The target is a MarR-family DNA-binding transcriptional regulator from Verrucomicrobiota, possibly a single domain of it.

Target sequence: MRRTSLDNVNRKPLSEAEQVFESIHYLMHLFRSGMYRVLRDGPYKLTHLEGKLLGYFSRHPGSTLGDLAEETGKDKGQLARLIRSLKEQGLLASVEDDTDRRKVKLALTPQGEKIHQMLRKEVSRLSEIAIQGLDAGQRQYLLARLNRIQSNLEESFRGDS

Starting minibinder: MRRRRRSFFSAIFEALLRIMKLYYKSLKRRLERAPGGELSEEERRYLESKIRDFKEWEEFFFF

In silico complex, binder last:
Amino acid sequence: MRRTSLDNVNRKPLSEAEQVFESIHYLMHLFRSGMYRVLRDGPYKLTHLEGKLLGYFSRHPGSTLGDLAEETGKDKGQLARLIRSLKEQGLLASVEDDTDRRKVKLALTPQGEKIHQMLRKEVSRLSEIAIQGLDAGQRQYLLARLNRIQSNLEESFRGDS
Amino acid sequence: MRRRRRSFFSAIFEALLRIMKLYYKSLKRRLERAPGGELSEEERRYLESKIRDFKEWEEFFFF
Repeated sequence: MRRTSLDNVNRKPLSEAEQVFESIHYLMHLFRSGMYRVLRDGPYKLTHLEGKLLGYFSRHPGSTLGDLAEETGKDKGQLARLIRSLKEQGLLASVEDDTDRRKVKLALTPQGEKIHQMLRKEVSRLSEIAIQGLDAGQRQYLLARLNRIQSNLEESFRGDS
Repeated sequence: MRRRRRSFFSAIFEALLRIMKLYYKSLKRRLERAPGGELSEEERRYLESKIRDFKEWEEFFFF
């Protein structure tokens, strides 16, 4: 645990709004830890970026490296290395063999789709554990409040660039 | 009718994810609107750290 000298000079208590966002952030860290464990300890020992790419190609079969780069804003070299790793593991494959490498289309293999579905199932399981002890009314109330927070934030960006 | 959604549990997770993306966007906007005049170096470092943490986190959950 690290402390900075600046934290000692003028520390203020978190506002209620800050407390809410820190709580949400911490909850999402717990989800990340659970999902990281599943990816790391699974039969393929995937990185989180590799798992993310499986999700992308599950939703967008036949997409290219260029499509992925445009969607994510990430460097094509970095993405190419991740794609190669997934292909070497038998989870992603080229759909067309073309001399124009810019048009190589990619899709999950059956093994890749099985892994993706396993990861989706774990997200659902962790979510169910997280809301244990809340009754139906409490669950509905929670979702409504989260949707309200989302709407308030979206409204604050209306008209901004 | 194709209004069937993922489970209620998935809806909570997706709401949390969306909220954090919007919060991240708000932090970036604060950083951009005060490029060196209105933020202390401590506050700037704090915001940059939060943005970096969220970016790594976001990459984890988009399947």

All structures and outcomes here are computed predictions, and none has been measured in an experiment.

## Round 1: Phe13Trp

Phe13, in the binder's first helix, rests against the target's Met28, Phe31 and Val123. With Phe13Trp on the binder, predicted binding is flat against the starting design, which remains the working design. Tryptophan keeps Met28 and Phe31 but loses Val123, so the larger ring appears to fit without adding anything useful.

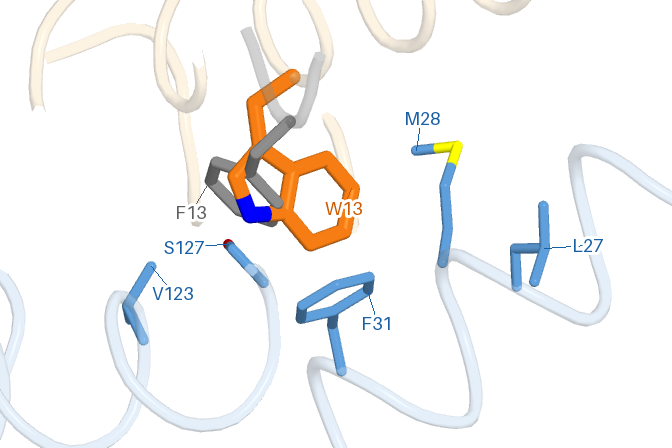
Phe13Trp near the target's Met28, Phe31 and Val123, with the old side chain gray, the new one orange and target residues blue. The close-ups each come from a single predicted structure, whose polar contacts are dashed; the discussion ignores those that don't recur across predictions.

## Round 2: Ser26His

Ser26, farther along the first helix, only grazes the target's Phe157. In silico, the Ser26His variant's affinity is on par with the working design, and serine stays. Histidine does pack against Phe157, but the binder's Leu22, Lys25 and Arg29 already cover that ring, which may leave little to gain.

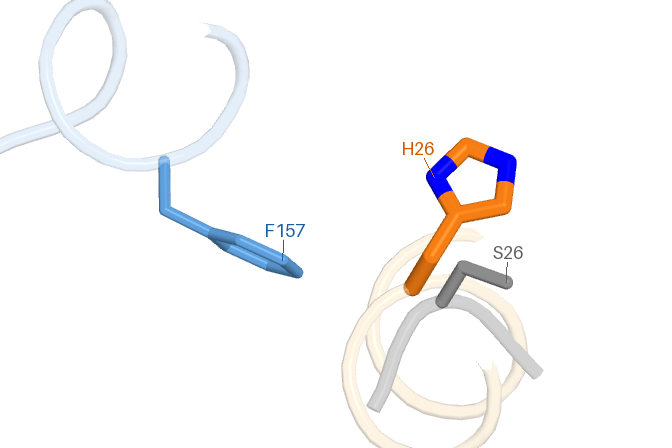
Ser26His beside the target's Phe157.

## Round 3: Arg18Ile

The binder's Arg18, also in the first helix, lies against the target's Gln150. The Arg18Ile substitution is predicted to be neutral for affinity and is not kept. Isoleucine touches the same glutamine, suggesting that this contact does not need a charge.

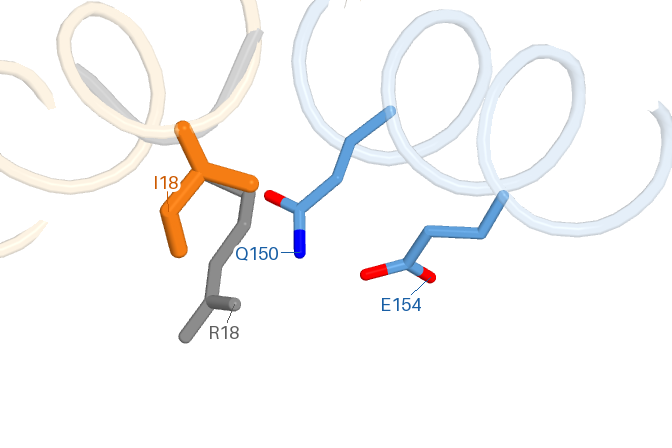
Arg18Ile with the target's Gln150 and Glu154.

## Round 4: Glu59Met

Glu59, late in the binder's second helix, makes only glancing contact with the target's Leu49 and Lys52. Modelled affinity after Glu59Met stands level with the working design, so glutamate remains. Methionine reaches the target's Leu53 and Thr72, while the binder's Phe60 loses the target's Tyr36. The gains and losses may cancel.

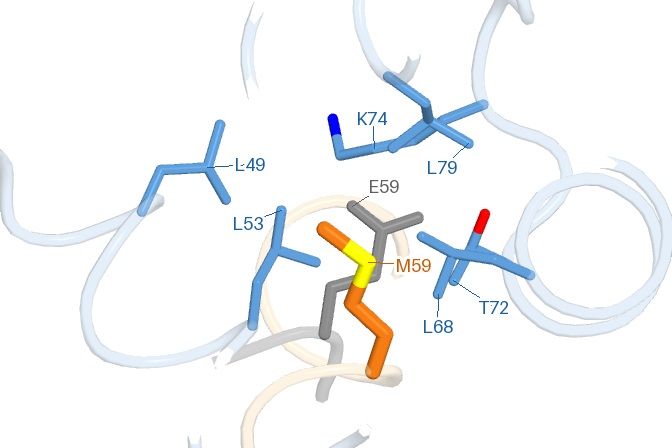
Glu59Met near the target's Leu49, Leu53 and Thr72, with the old binder overlaid on the new pose.

## Round 5: Trp57Phe

Trp57, in the binder's second helix, packs against the target's Met28 and Arg32 and hydrogen-bonds to the Met28 backbone. The Trp57Phe change seems to do nothing for predicted binding and is set aside. Phenylalanine touches the target's His25 and Met28, giving up Arg32 and the hydrogen bond. That bond is apparently dispensable.

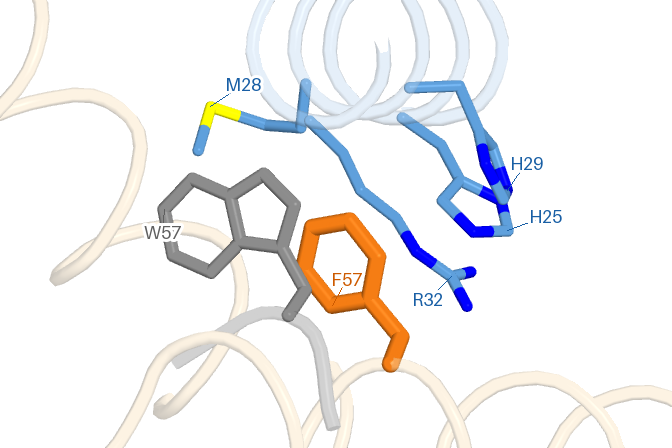
Trp57Phe among the target's His25, Met28, His29 and Arg32.

## Round 6: Glu59Arg

This change reverses the charge of the binder's Glu59, which brushes the target's Leu49 and Lys52. Glu59Arg leaves computed binding flat against the working design and is dropped. The new residue makes a backbone hydrogen bond with Lys52. Acidic, hydrophobic and basic residues fare alike here, so the side chain probably matters little.

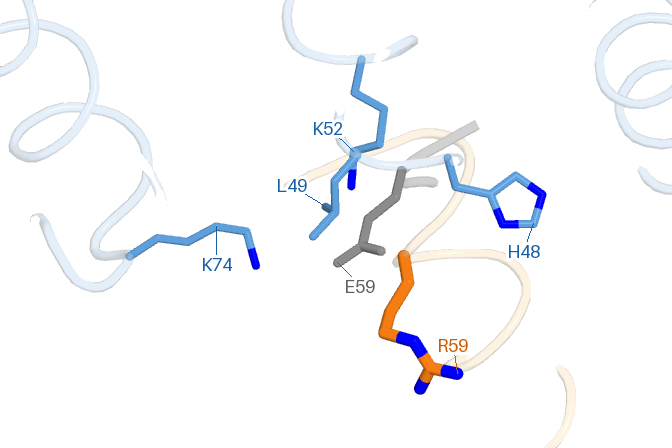
Glu59Arg near the target's Leu49 and Lys52.

## Round 7: Phe63Leu

Phe63, the last residue of the binder's tail, leans on the target's Lys52. In silico, the Phe63Leu variant's affinity matches the working design, which stays unchanged. Leucine keeps Lys52, adds the target's Tyr56 and Thr72, and makes a backbone hydrogen bond with the target's Arg59. Extra contacts may be worth little at a chain end that can easily move.

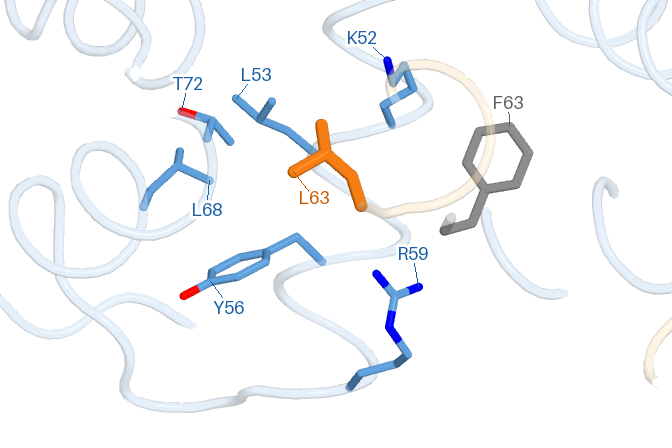
Phe63Leu near the target's Lys52, Tyr56, Arg59 and Thr72, with the old binder overlaid on the new pose.

## Round 8: Trp57Leu

The binder's Trp57 sits against the target's Met28 and Arg32, with its hydrogen bond to the Met28 backbone. The Trp57Leu substitution greatly enhances predicted affinity, and this variant becomes the working design.

Leucine loses the hydrogen bond but packs against the target's Met28, His29 and Arg32. Nearby, the binder's Met20 gains contact with Met28, and its Tyr24 forms a hydrogen bond with the target's His25. Since phenylalanine brought no gain, a compact, branched side chain may suit this spot better than a flat ring, letting both binder helices settle against the target.

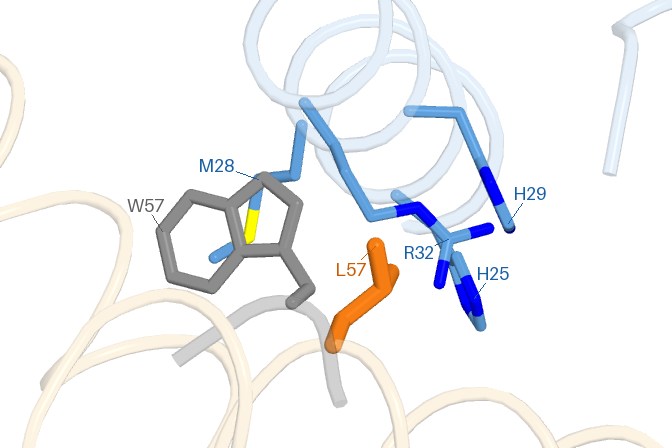
Trp57Leu among the target's His25, Met28, His29 and Arg32.

## Round 9: Lys50Met

Lys50, in the binder's second helix, forms a salt bridge with the target's Glu22 and lies against His25. Predicted affinity after Lys50Met falls below that of the working design, so lysine stays. Methionine still packs against His25 but has no charge to pair with Glu22, which is the likely cost.

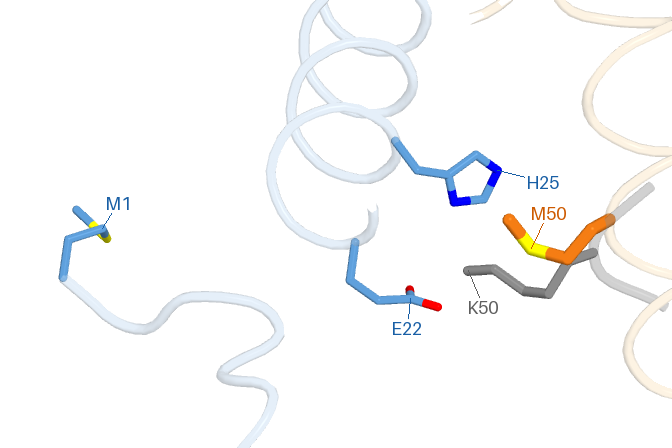
Lys50Met facing the target's Glu22 and His25.

## Round 10: Leu16Val

Leu16, in the middle of the binder's first helix, contacts the target's Ile24 and Leu146. The Leu16Val change seems to hurt modelled binding and is not kept. Valine holds Ile24 and trades Leu146 for the target's Met28, which the binder's Leu17 no longer touches. These shifts alone do not establish the cause of the drop.

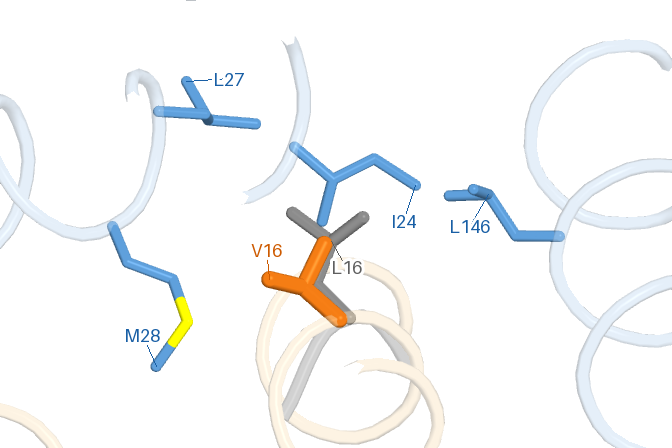
Leu16Val near the target's Ile24, Met28 and Leu146.

## Round 11: Lys50Arg

Here arginine replaces the binder's Lys50, which pairs with the target's Glu22 and touches His25. With Lys50Arg, predicted binding is flat against the working design, and lysine is retained. Arginine preserves both contacts and adds a hydrogen bond to His25. Either long, positive side chain appears to serve.

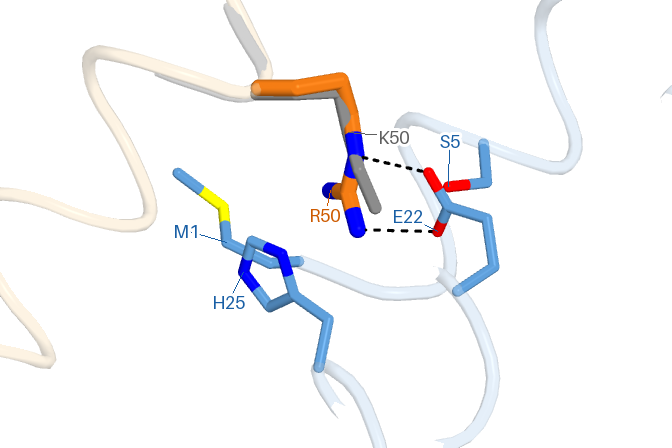
Lys50Arg facing the target's Glu22 and His25.

## Round 12: Glu42Ala

Glu42, early in the binder's second helix, scarcely reaches the target's Asn10. In silico, the Glu42Ala variant's affinity is on par with the working design, so it is not carried forward. Alanine is just as marginal a contact, consistent with a position at the rim of the interface.

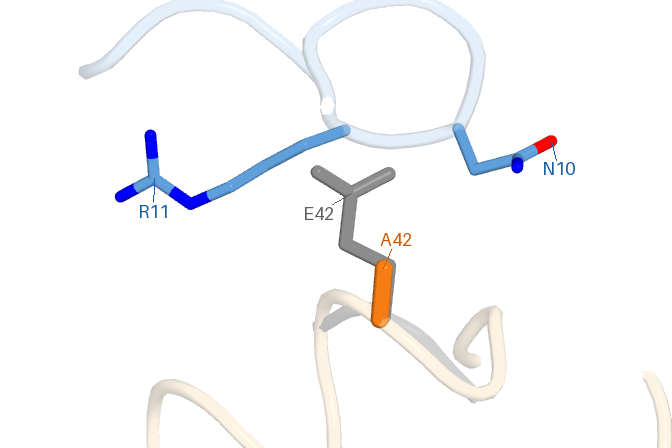
Glu42Ala near the target's Asn10 and Arg11.

## Round 13: Lys50Ser

A short, polar residue now replaces the binder's Lys50, the partner of the target's Glu22 and His25. The Lys50Ser substitution reduces predicted affinity and is discarded. Serine loses the salt bridge and hardly reaches His25. Both uncharged replacements fall behind while arginine holds level, which points to the charge pair as the important feature.

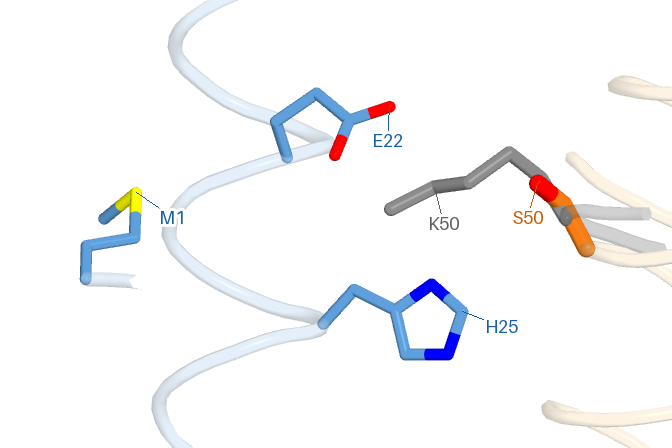
Lys50Ser facing the target's Glu22 and His25.

## Round 14: Phe62Ser

In the working design, the tail residue Phe62 engages the target only through a backbone hydrogen bond with Lys52. Computed affinity after Phe62Ser stands above that of the working design, and the change is carried forward alongside Trp57Leu. Serine keeps the same bond and adds nothing, so the contacts do not explain the gain. Removing a bulky hydrophobic ring with no partner on the target may help the tail settle.

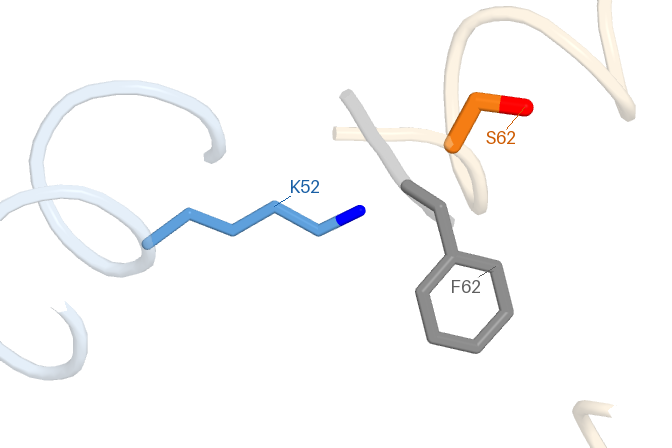
Phe62Ser beside the target's Lys52.

## Round 15: Phe8Gly

Phe8, near the start of the binder's first helix, packs against the target's Ile131, Arg139 and Leu143. The Phe8Gly change seems to make no difference to predicted binding, and phenylalanine stays. Glycine only skims the target's Val123, Ser124 and Ser127, while the binder's Phe9 shifts onto the target's Met35 and Val123. This end of the helix may compensate by repacking.

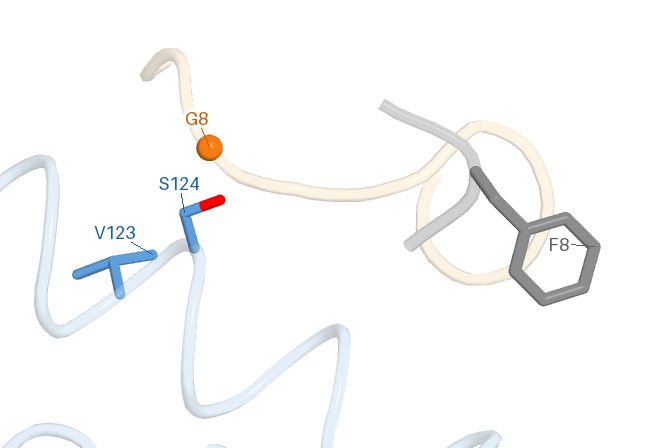
Phe8Gly near the target's Val123 and Ser124, with the old binder overlaid on the new pose.

## Round 16: Ser7Leu

Ser7, in the loop before the binder's first helix, has no lasting contact with the target. Ser7Leu leaves modelled binding flat against the working design and is not adopted. Leucine just brushes the target's Arg120, and the binder's Phe8 moves from the target's Arg139 and Leu143 to Arg120 and Val123. This segment seems to have several comparable placements.

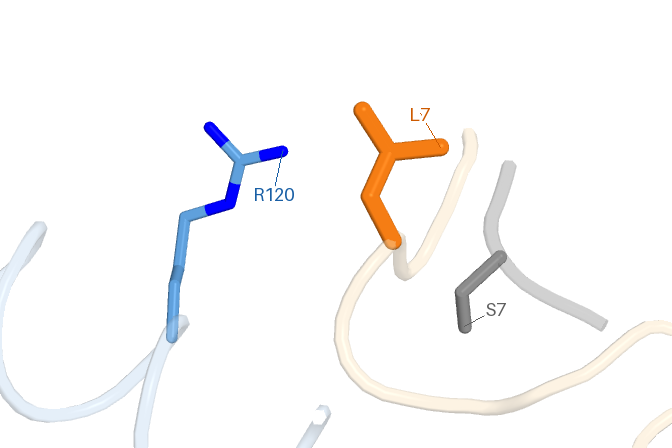
Ser7Leu near the target's Arg120, with the old binder overlaid on the new pose.

## Round 17: Leu16Ala

This change trims the binder's Leu16, which touches the target's Ile24 and Leu146. In silico, the Leu16Ala variant's affinity is comparable to that of the working design, and leucine remains. Alanine contacts only the target's Met28, but the binder's Ile19 picks up Ile24. Neighbors may make up for the missing bulk.

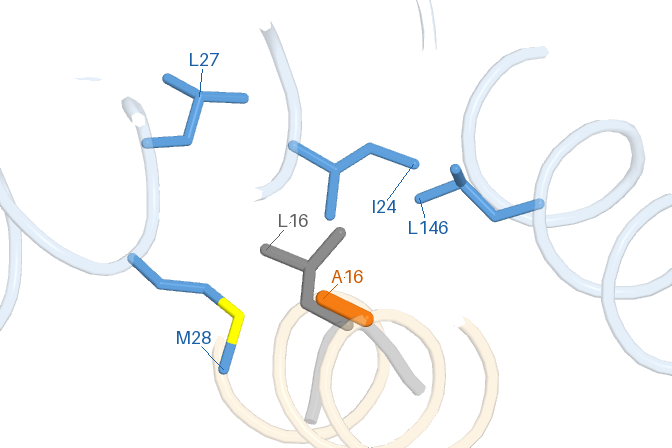
Leu16Ala near the target's Ile24, Met28 and Leu146.

## Round 18: Ile19Val

Ile19, in the binder's first helix, nestles among the target's Phe21, Leu146, Ile149 and Gln150. The Ile19Val substitution is neutral for predicted affinity and is left out. Valine loses Leu146 but keeps the other partners, so a slightly smaller branched residue appears sufficient.

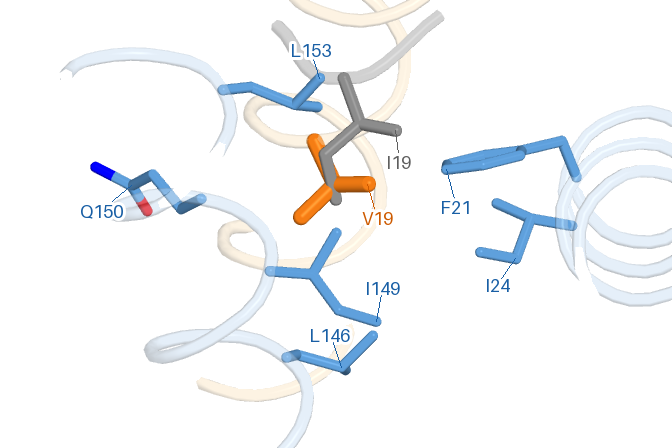
Ile19Val among the target's Phe21, Leu146, Ile149 and Gln150.

## Round 19: Leu16Val

Valine again replaces the binder's Leu16, against the target's Ile24 and Leu146, this time in a design carrying Phe62Ser. Predicted affinity after Leu16Val stands level with the working design, which keeps leucine. Valine contacts Ile24 and Met28, as it did in round 10. The contacts do not explain the different outcomes, and with alanine also tolerated, the earlier drop is weak evidence that leucine is required.

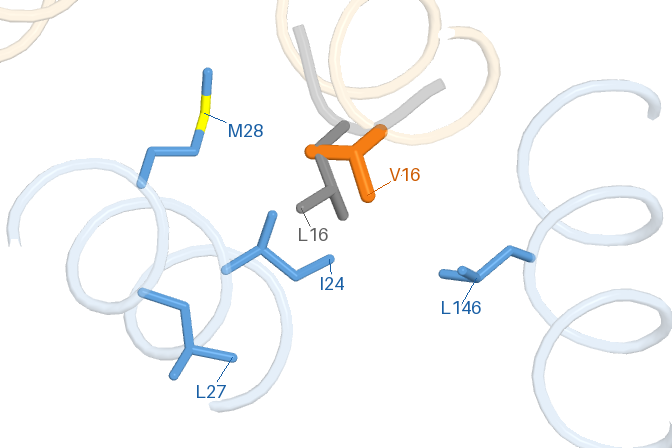
Leu16Val with the target's Ile24, Met28 and Leu146.

## The resulting design

The best design carries Trp57Leu and Phe62Ser. Its predicted binding is far better than that of the starting design, and its interface is modelled with confidence.

Final sequence: MRRRRRSFFSAIFEALLRIMKLYYKSLKRRLERAPGGELSEEERRYLESKIRDFKELEEFFSF

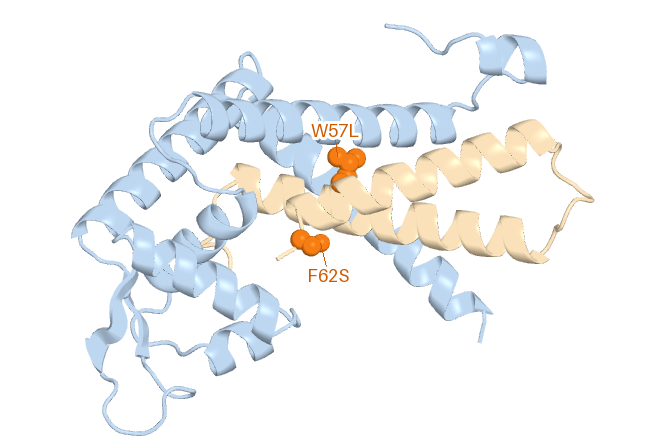
The whole final complex, with the target pale blue, the binder pale orange and the side chains that differ from the start as orange spheres.

## What this target wants

The predictions favor a largely hydrophobic binder face spread over two helices. In the first, Ile12, Leu16, Ile19, Met20 and Leu22 cover a target surface that includes Phe21, Ile24, Leu142, Leu146 and Leu153. Smaller residues can be tolerated at binder positions 16 and 19, but bring no gain.

The clearest preferences lie in the second helix. At binder position 57, the models favor leucine over either aromatic residue tried, packed against the target's Met28, His29 and Arg32. At position 50 they favor lysine or arginine, paired with the target's Glu22. The binder's Phe60 and Phe61 extend the packing around the target's Arg32, though neither was varied. In the tail, serine is favored over phenylalanine at position 62, where the backbone makes the contact.

The predictions argue against removing the positive charge at position 50 or keeping a bulky ring at 57 or 62. They also give little reason to chase extra contacts at the edges, where changes at binder positions 7, 26, 59 and 63 leave computed affinity about the same.